User: The target is the plug domain of TonB-dependent receptor P3 from Formosa agariphila: KKSDVSGSVSSVKSAELTAYPTVSAEQALQGRAAGVQVQSNNGGEPGAPIKVRIRGGTSINASSDALIVVDGFVGASMPAPQDIASMEVLKDASATAIYGSRGANGVIMVTTK

The starting design is an 84-residue minibinder: SIVILPPNKIRLIRMLMRMYKKIKEKKSGNKKVVRSADRLIKLLKKAKKDGKVSKKERRAIKKTHDALSKEGNLDLPNVKKLLQ

Co-folded model of the target and the binder:
């Protein structure tokens, strides 16, 4: 059964995150959550953050990066995949409604175990 | 003035309920935060079950959410548009 919902919200559960070895939770989203594009470290630059972008959103600011929210806290570090119960992708007006302009490019809500 | 909750808003409500549960756990030593989080979870559980929210329920959710934010010194998501 398809696990994502085109157009607004996609969900990735703990089992899906740990089904295959990954480097990060962000990378696990790529290919499992519709419309999610993960941009990894460019050219081996140390410490560069992994960027997550969500296709189909409309943005009115210069940034196109999705907002990462962990257990309701903005700016928290992305947990290891083993510590994540689920991730929810908010792609559209839902993201704007909940997080205002900060969520204009989409929001990834992470729930820990 | 009853607001119907389509499936995408119901999914957002489930996500918010999980968030409030985590806040309650992380702030368990603050009784005001725990009470406000519990009330929000209860209100949202009813809204999810009903598929709709009345004006009275929307006011209670907004009031309790604002209280939770103040009591916990938290930067919480904006629930106002969810309830429109």

Where does it sit?

Expert: The binder's first helix lies across target strands bearing Val9, Glu88, Leu90 and Met109, and reaches the target loop around Asp71. A later binder loop meets the target's Phe73, Ile98, Tyr99 and Arg102. All structures and binding effects here are computed, and none has been tested experimentally.

User: What does T64V do to the binder?

Expert: Thr64, in the third helix, has no stable contact with the target. Predicted affinity is about the same, so the starting sequence remains the working design. Valine makes no lasting contact either.

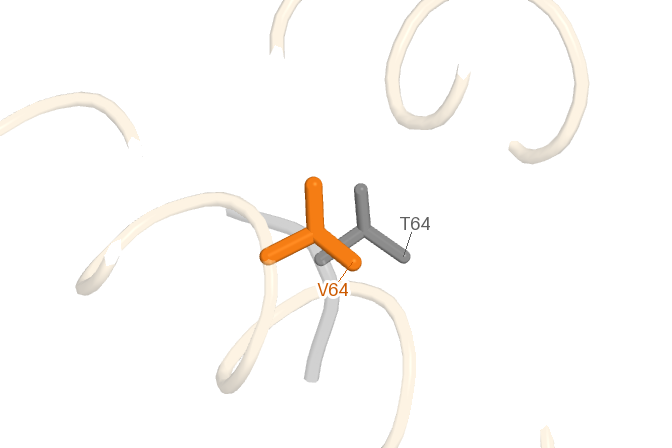
T64V, with no target residue near enough to draw; close-ups show old side chains in gray, new ones in orange and target residues in blue. Dashes in these pictures mark polar contacts in a single prediction; the text goes by what most predictions agree on, which may be fewer bonds.

User: And R11E with L16I?

Expert: In the first helix, Arg11 rests on target Val9, while Leu16 has no regular partner. Predicted affinity hardly moves, and neither mutation is kept. Glu11 lets go of the target while Ile16 reaches its Ile98, so a loss and a gain may cancel.

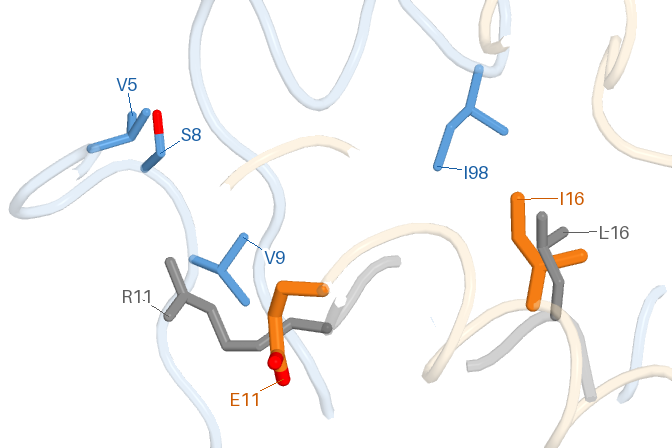
R11E and L16I, with target Val5, Ser8, Val9 and Ile98.

User: What about K22Y?

Expert: Lys22, in the first helix, lies against target Asp71 and hydrogen-bonds to the target backbone at Thr112 and Lys113. Predicted affinity falls sharply, so lysine stays. The variant cannot be placed reliably, leaving tyrosine's contacts unknown. A slender, positive side chain plausibly suits this acidic, polar spot better than a bulky ring.

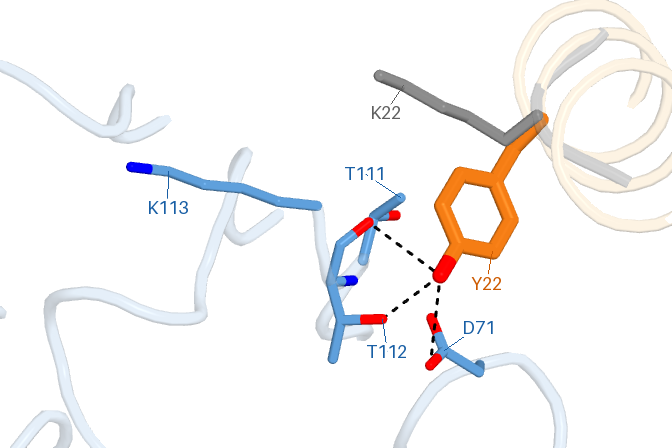
K22Y, with the old binder laid onto the new pose, beside target Asp71, Thr111, Thr112 and Lys113.

User: How about M15I with H65N?

Expert: Met15, in the first helix, touches target Glu88, Leu90 and Met109; His65, in the third, has no steady partner. Predicted affinity is much higher, and this variant becomes the working design. Ile15 retains Glu88 and Met109. Nearby, binder Leu16 gains target Ile98, binder Met19 gains target Met109, and binder Arg11 hydrogen-bonds to target Ser11. Compact isoleucine may seat the helix better, but the effects of the two mutations cannot be separated.

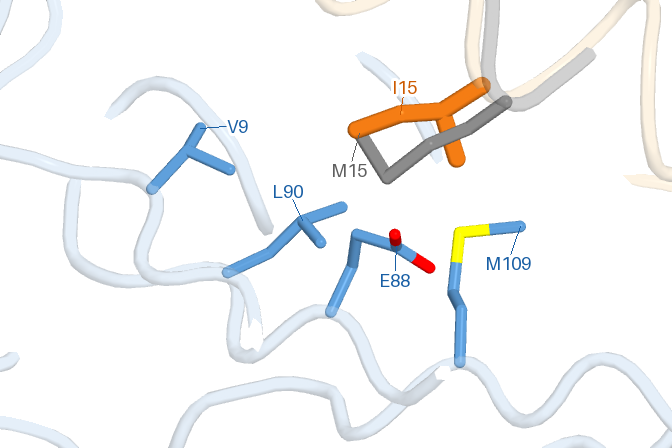
M15I, with target Val9, Glu88, Leu90 and Met109.

User: What happens with I15Y?

Expert: Ile15 sits against target Glu88 and Met109. With tyrosine, predicted affinity falls, so isoleucine stays. The ring touches the same pair, but binder Arg11 trades target Val9 and Ser11 for Ser10, suggesting that the extra bulk shifts the helix.

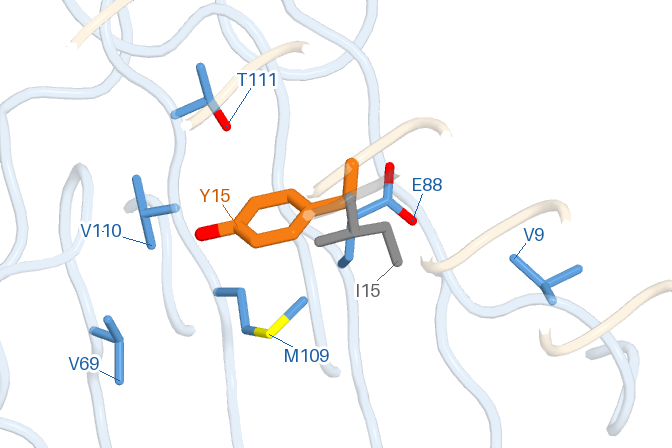
I15Y, with target Val9, Glu88, Met109 and their neighbors.

User: And M19L?

Expert: Met19, one helical turn along, touches target Gly72 and Met109. Predicted affinity is lower, and the mutation is dropped. Leucine contacts target Asp71 and Gly72 but misses Met109, so methionine's longer, flexible reach probably matters.

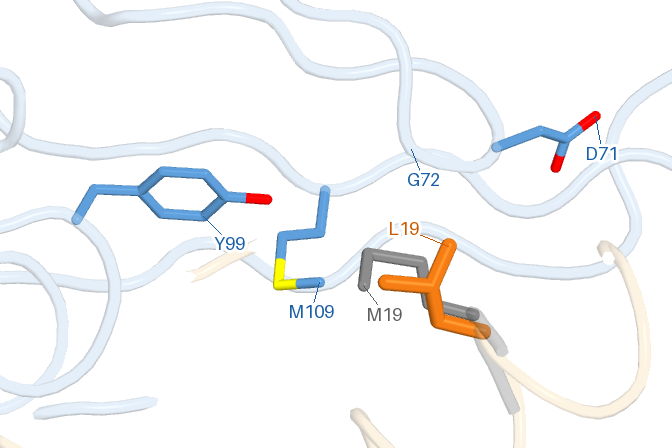
M19L, with target Asp71, Gly72, Tyr99 and Met109.

User: What does L82Y do?

Expert: Leu82, in the fourth helix, shares a backbone hydrogen bond with target Ala97. Predicted affinity is probably lower, so leucine remains. Tyrosine lies against target Ala95 and Ile98, while binder Arg11 loses hydrogen bonds and binder Leu12 leaves target Ser94. Accommodating the ring may disturb the first helix.

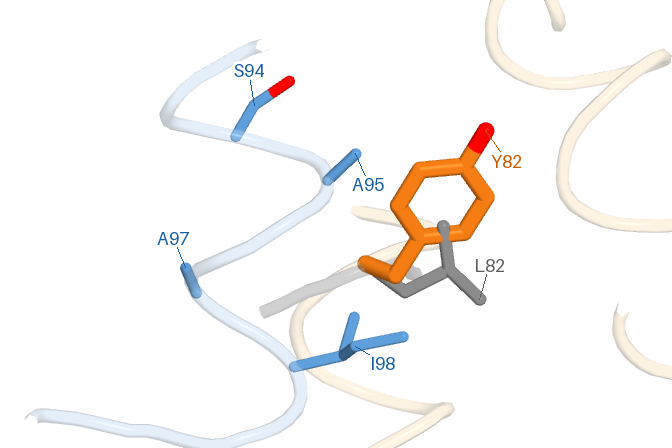
L82Y, with target Ser94, Ala95, Ala97 and Ile98.

User: How about P77M?

Expert: Pro77, in the binder's loop, nestles against target Ile98 and Tyr99. Predicted affinity falls, and proline is retained. Methionine keeps only Ile98. Proline's rigid ring likely both shapes the loop and fits against the aromatic side chain.

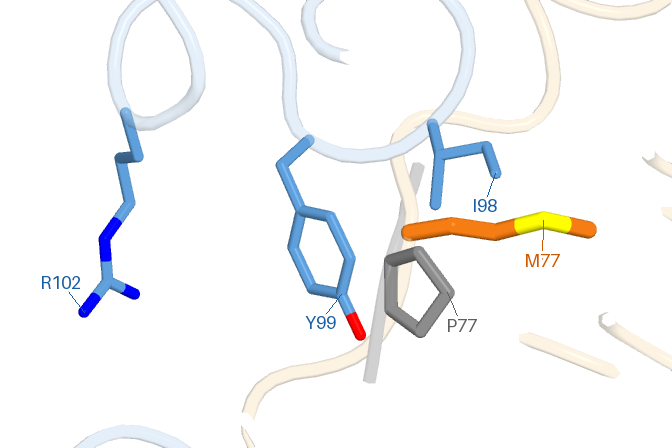
P77M, with target Ile98, Tyr99 and Arg102.

User: And K26R?

Expert: Lys26, in the first helix, forms a salt bridge with target Asp71. Predicted affinity rises slightly, and the mutation joins the working design. Arginine preserves the bridge and also touches target Phe73, perhaps because its broad, flat charged group can serve both an acid and an aromatic ring.

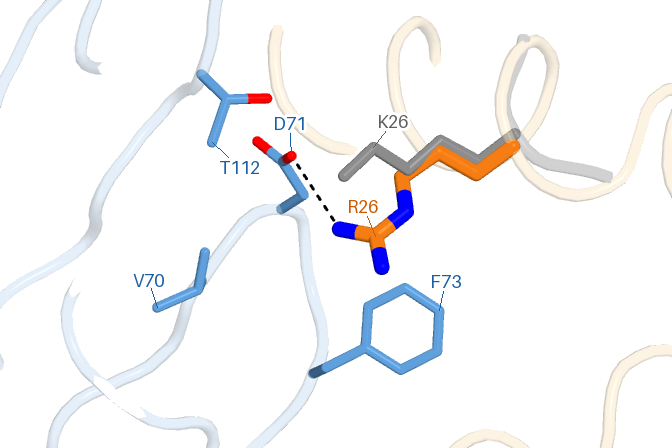
K26R, with target Val70, Asp71, Phe73 and Thr112.

User: What about L12F?

Expert: Leu12, in the first helix, fits against target Leu90, Ser94 and Ile98. This variant has far lower predicted affinity and is set aside. Phenylalanine exchanges Ile98 for the target's acidic Asp92, and binder Arg11 loses target Val9 and Ser11. The ring may be too large for this patch.

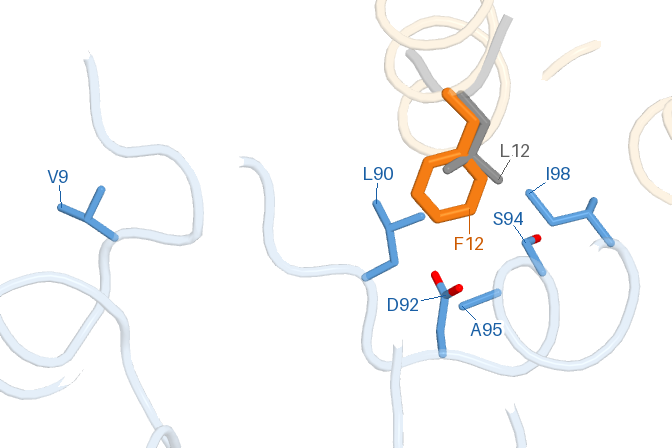
L12F, with target Val9, Leu90, Asp92, Ser94, Ala95 and Ile98.

User: What happens with N8M?

Expert: Asn8, early in the first helix, has no lasting target contact. Predicted affinity is slightly higher, so Met8 enters the working design. It rests on target Ser94, and its longer side chain probably adds a little packing at the interface's edge.

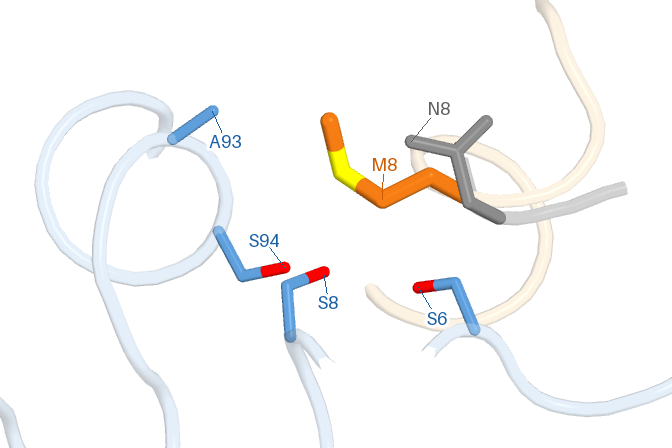
N8M, with target Ser6, Ser8, Ala93 and Ser94.

User: And R11D with K81I?

Expert: Arg11 touches target Val9 and hydrogen-bonds to target Ser11; Lys81, in the fourth helix, touches target Ala97. Predicted affinity is essentially unchanged, and neither mutation is adopted. Asp11 loses its hold on the target, while Ile81 keeps Ala97. Arginine's contacts may be worth little, though the paired mutation could mask a cost.

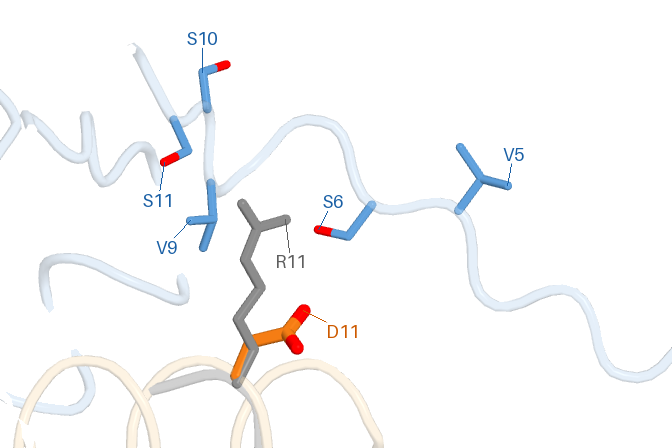
R11D, with target Val5, Ser6, Val9, Ser10 and Ser11.

User: What does I4N do?

Expert: Ile4, in the binder's opening loop, has no regular target partner. Predicted affinity stays level, and the working design stands. Asparagine finds no partner either, which likely explains the indifference.

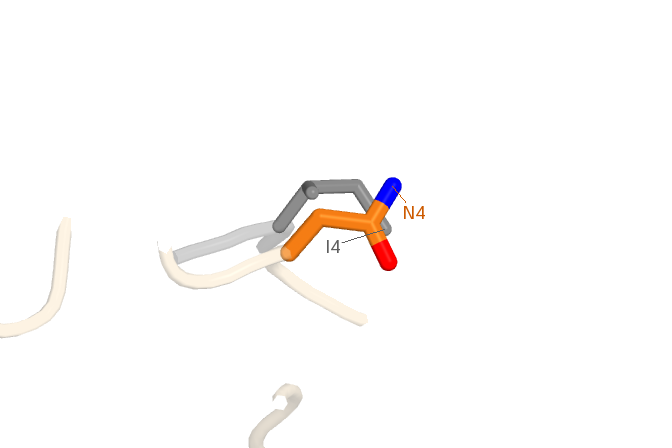
I4N, with no target residue near enough to draw.

User: How about K27N?

Expert: Lys27, in the first helix, leans on target Phe73. There is little change in predicted affinity, so lysine stays. Asparagine gives up the contact, which may be dispensable because binder Arg26 and Leu74 also cover that ring.

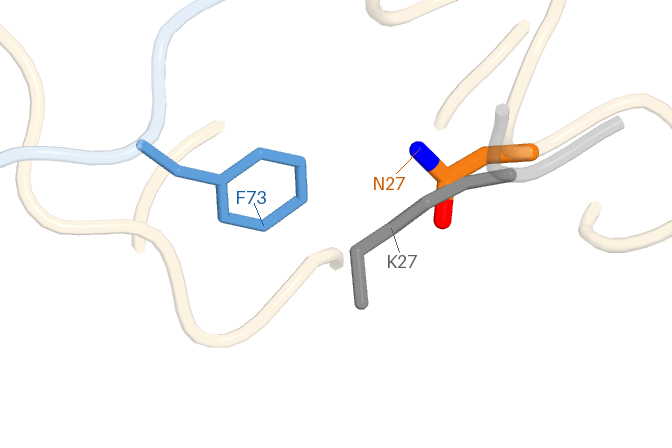
K27N, with target Phe73.

User: And K9Q with K45R?

Expert: Neither Lys9, in the first helix, nor Lys45, in the second, steadily engages the target. Predicted affinity is similar, and the pair is left out. The replacements make no stable contacts either.

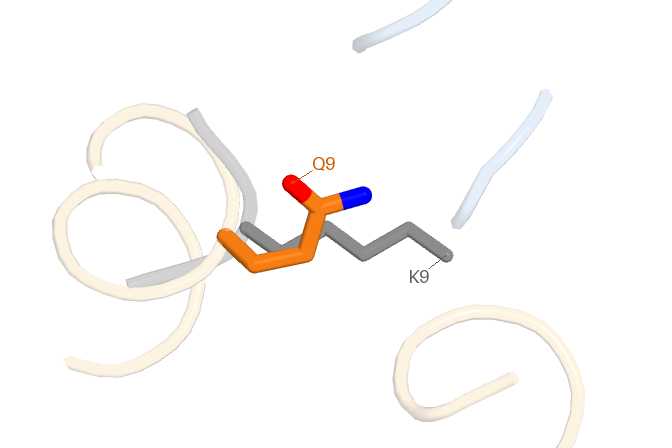
K9Q, with no target residue near enough to draw.

User: What about R11E with K27M?

Expert: Arg11 meets target Val9 and Ser11, and Lys27 meets target Phe73. Predicted affinity holds about steady, and neither mutation is carried forward. Glu11 keeps Val9 without the hydrogen bond, and Met27 leaves Phe73. Neither position seems to need a positive charge.

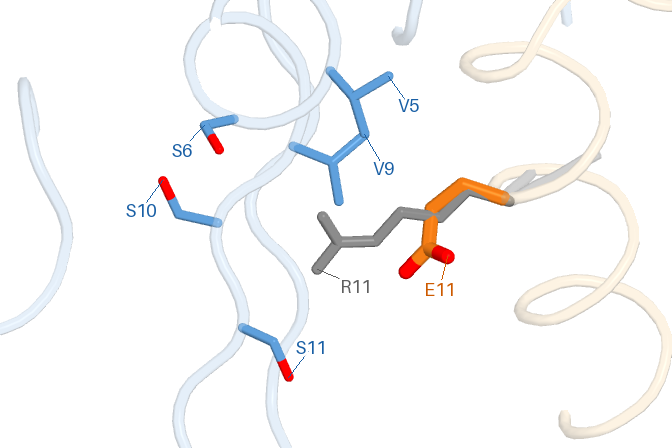
R11E, with target Val5, Ser6, Val9, Ser10 and Ser11.

User: What happens with D75L?

Expert: Asp75, in the binder's loop, touches target Val74 and forms a salt bridge with target Arg102. Predicted affinity is about the same, so aspartate remains. Leucine only grazes the target's Gly72, Val74, Tyr99 and Arg102. The bridge may contribute little, since pairing charges also means stripping water from them.

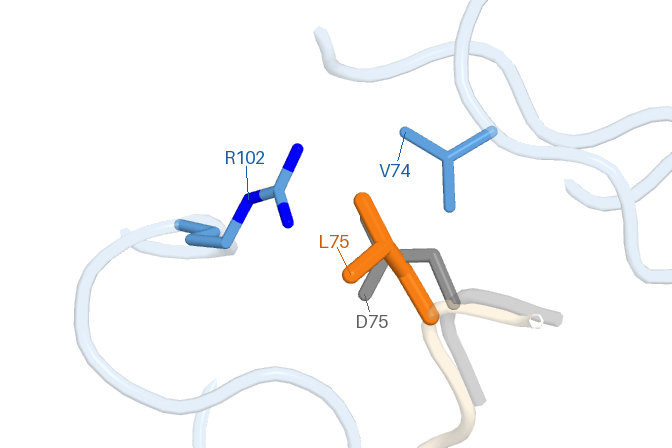
D75L, with target Val74 and Arg102.

User: Which design comes out best overall?

Expert: The one carrying N8M, M15I, K26R and H65N: SIVILPPMKIRLIRILMRMYKKIKERKSGNKKVVRSADRLIKLLKKAKKDGKVSKKERRAIKKTNDALSKEGNLDLPNVKKLLQ

Its predicted affinity is much higher than the starting design's, with moderate confidence in the modeled interface.

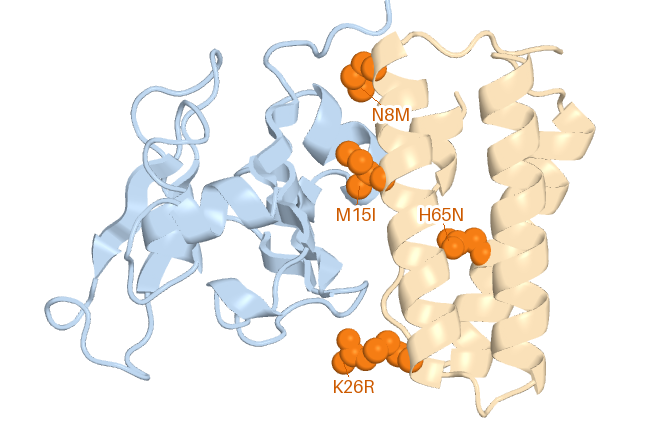
The final complex, with the target in pale blue, the binder in pale orange and the changed side chains as orange spheres.

User: What does this target want from a binder?

Expert: The predictions favor a helix with moderately sized hydrophobic side chains facing the target's Leu90, Ile98 and Met109: Leu12, Leu16, a long Met19, and Ile15, whose gain appears only together with Asn65. Binder Met8 adds a little at the edge.

They also favor positive residues beside the target's acids, with binder Arg18 at target Glu88, though it is never varied, and binder Lys22 and Arg26 at target Asp71. In the binder's loop, Pro77 is preferred against target Ile98 and Tyr99.

Binder positions 4, 9, 11, 27, 45, 64 and 75 tolerate the replacements tried. The predictions argue against leucine at 19, methionine at 77, and aromatic rings at 12, 15, 22 and probably 82.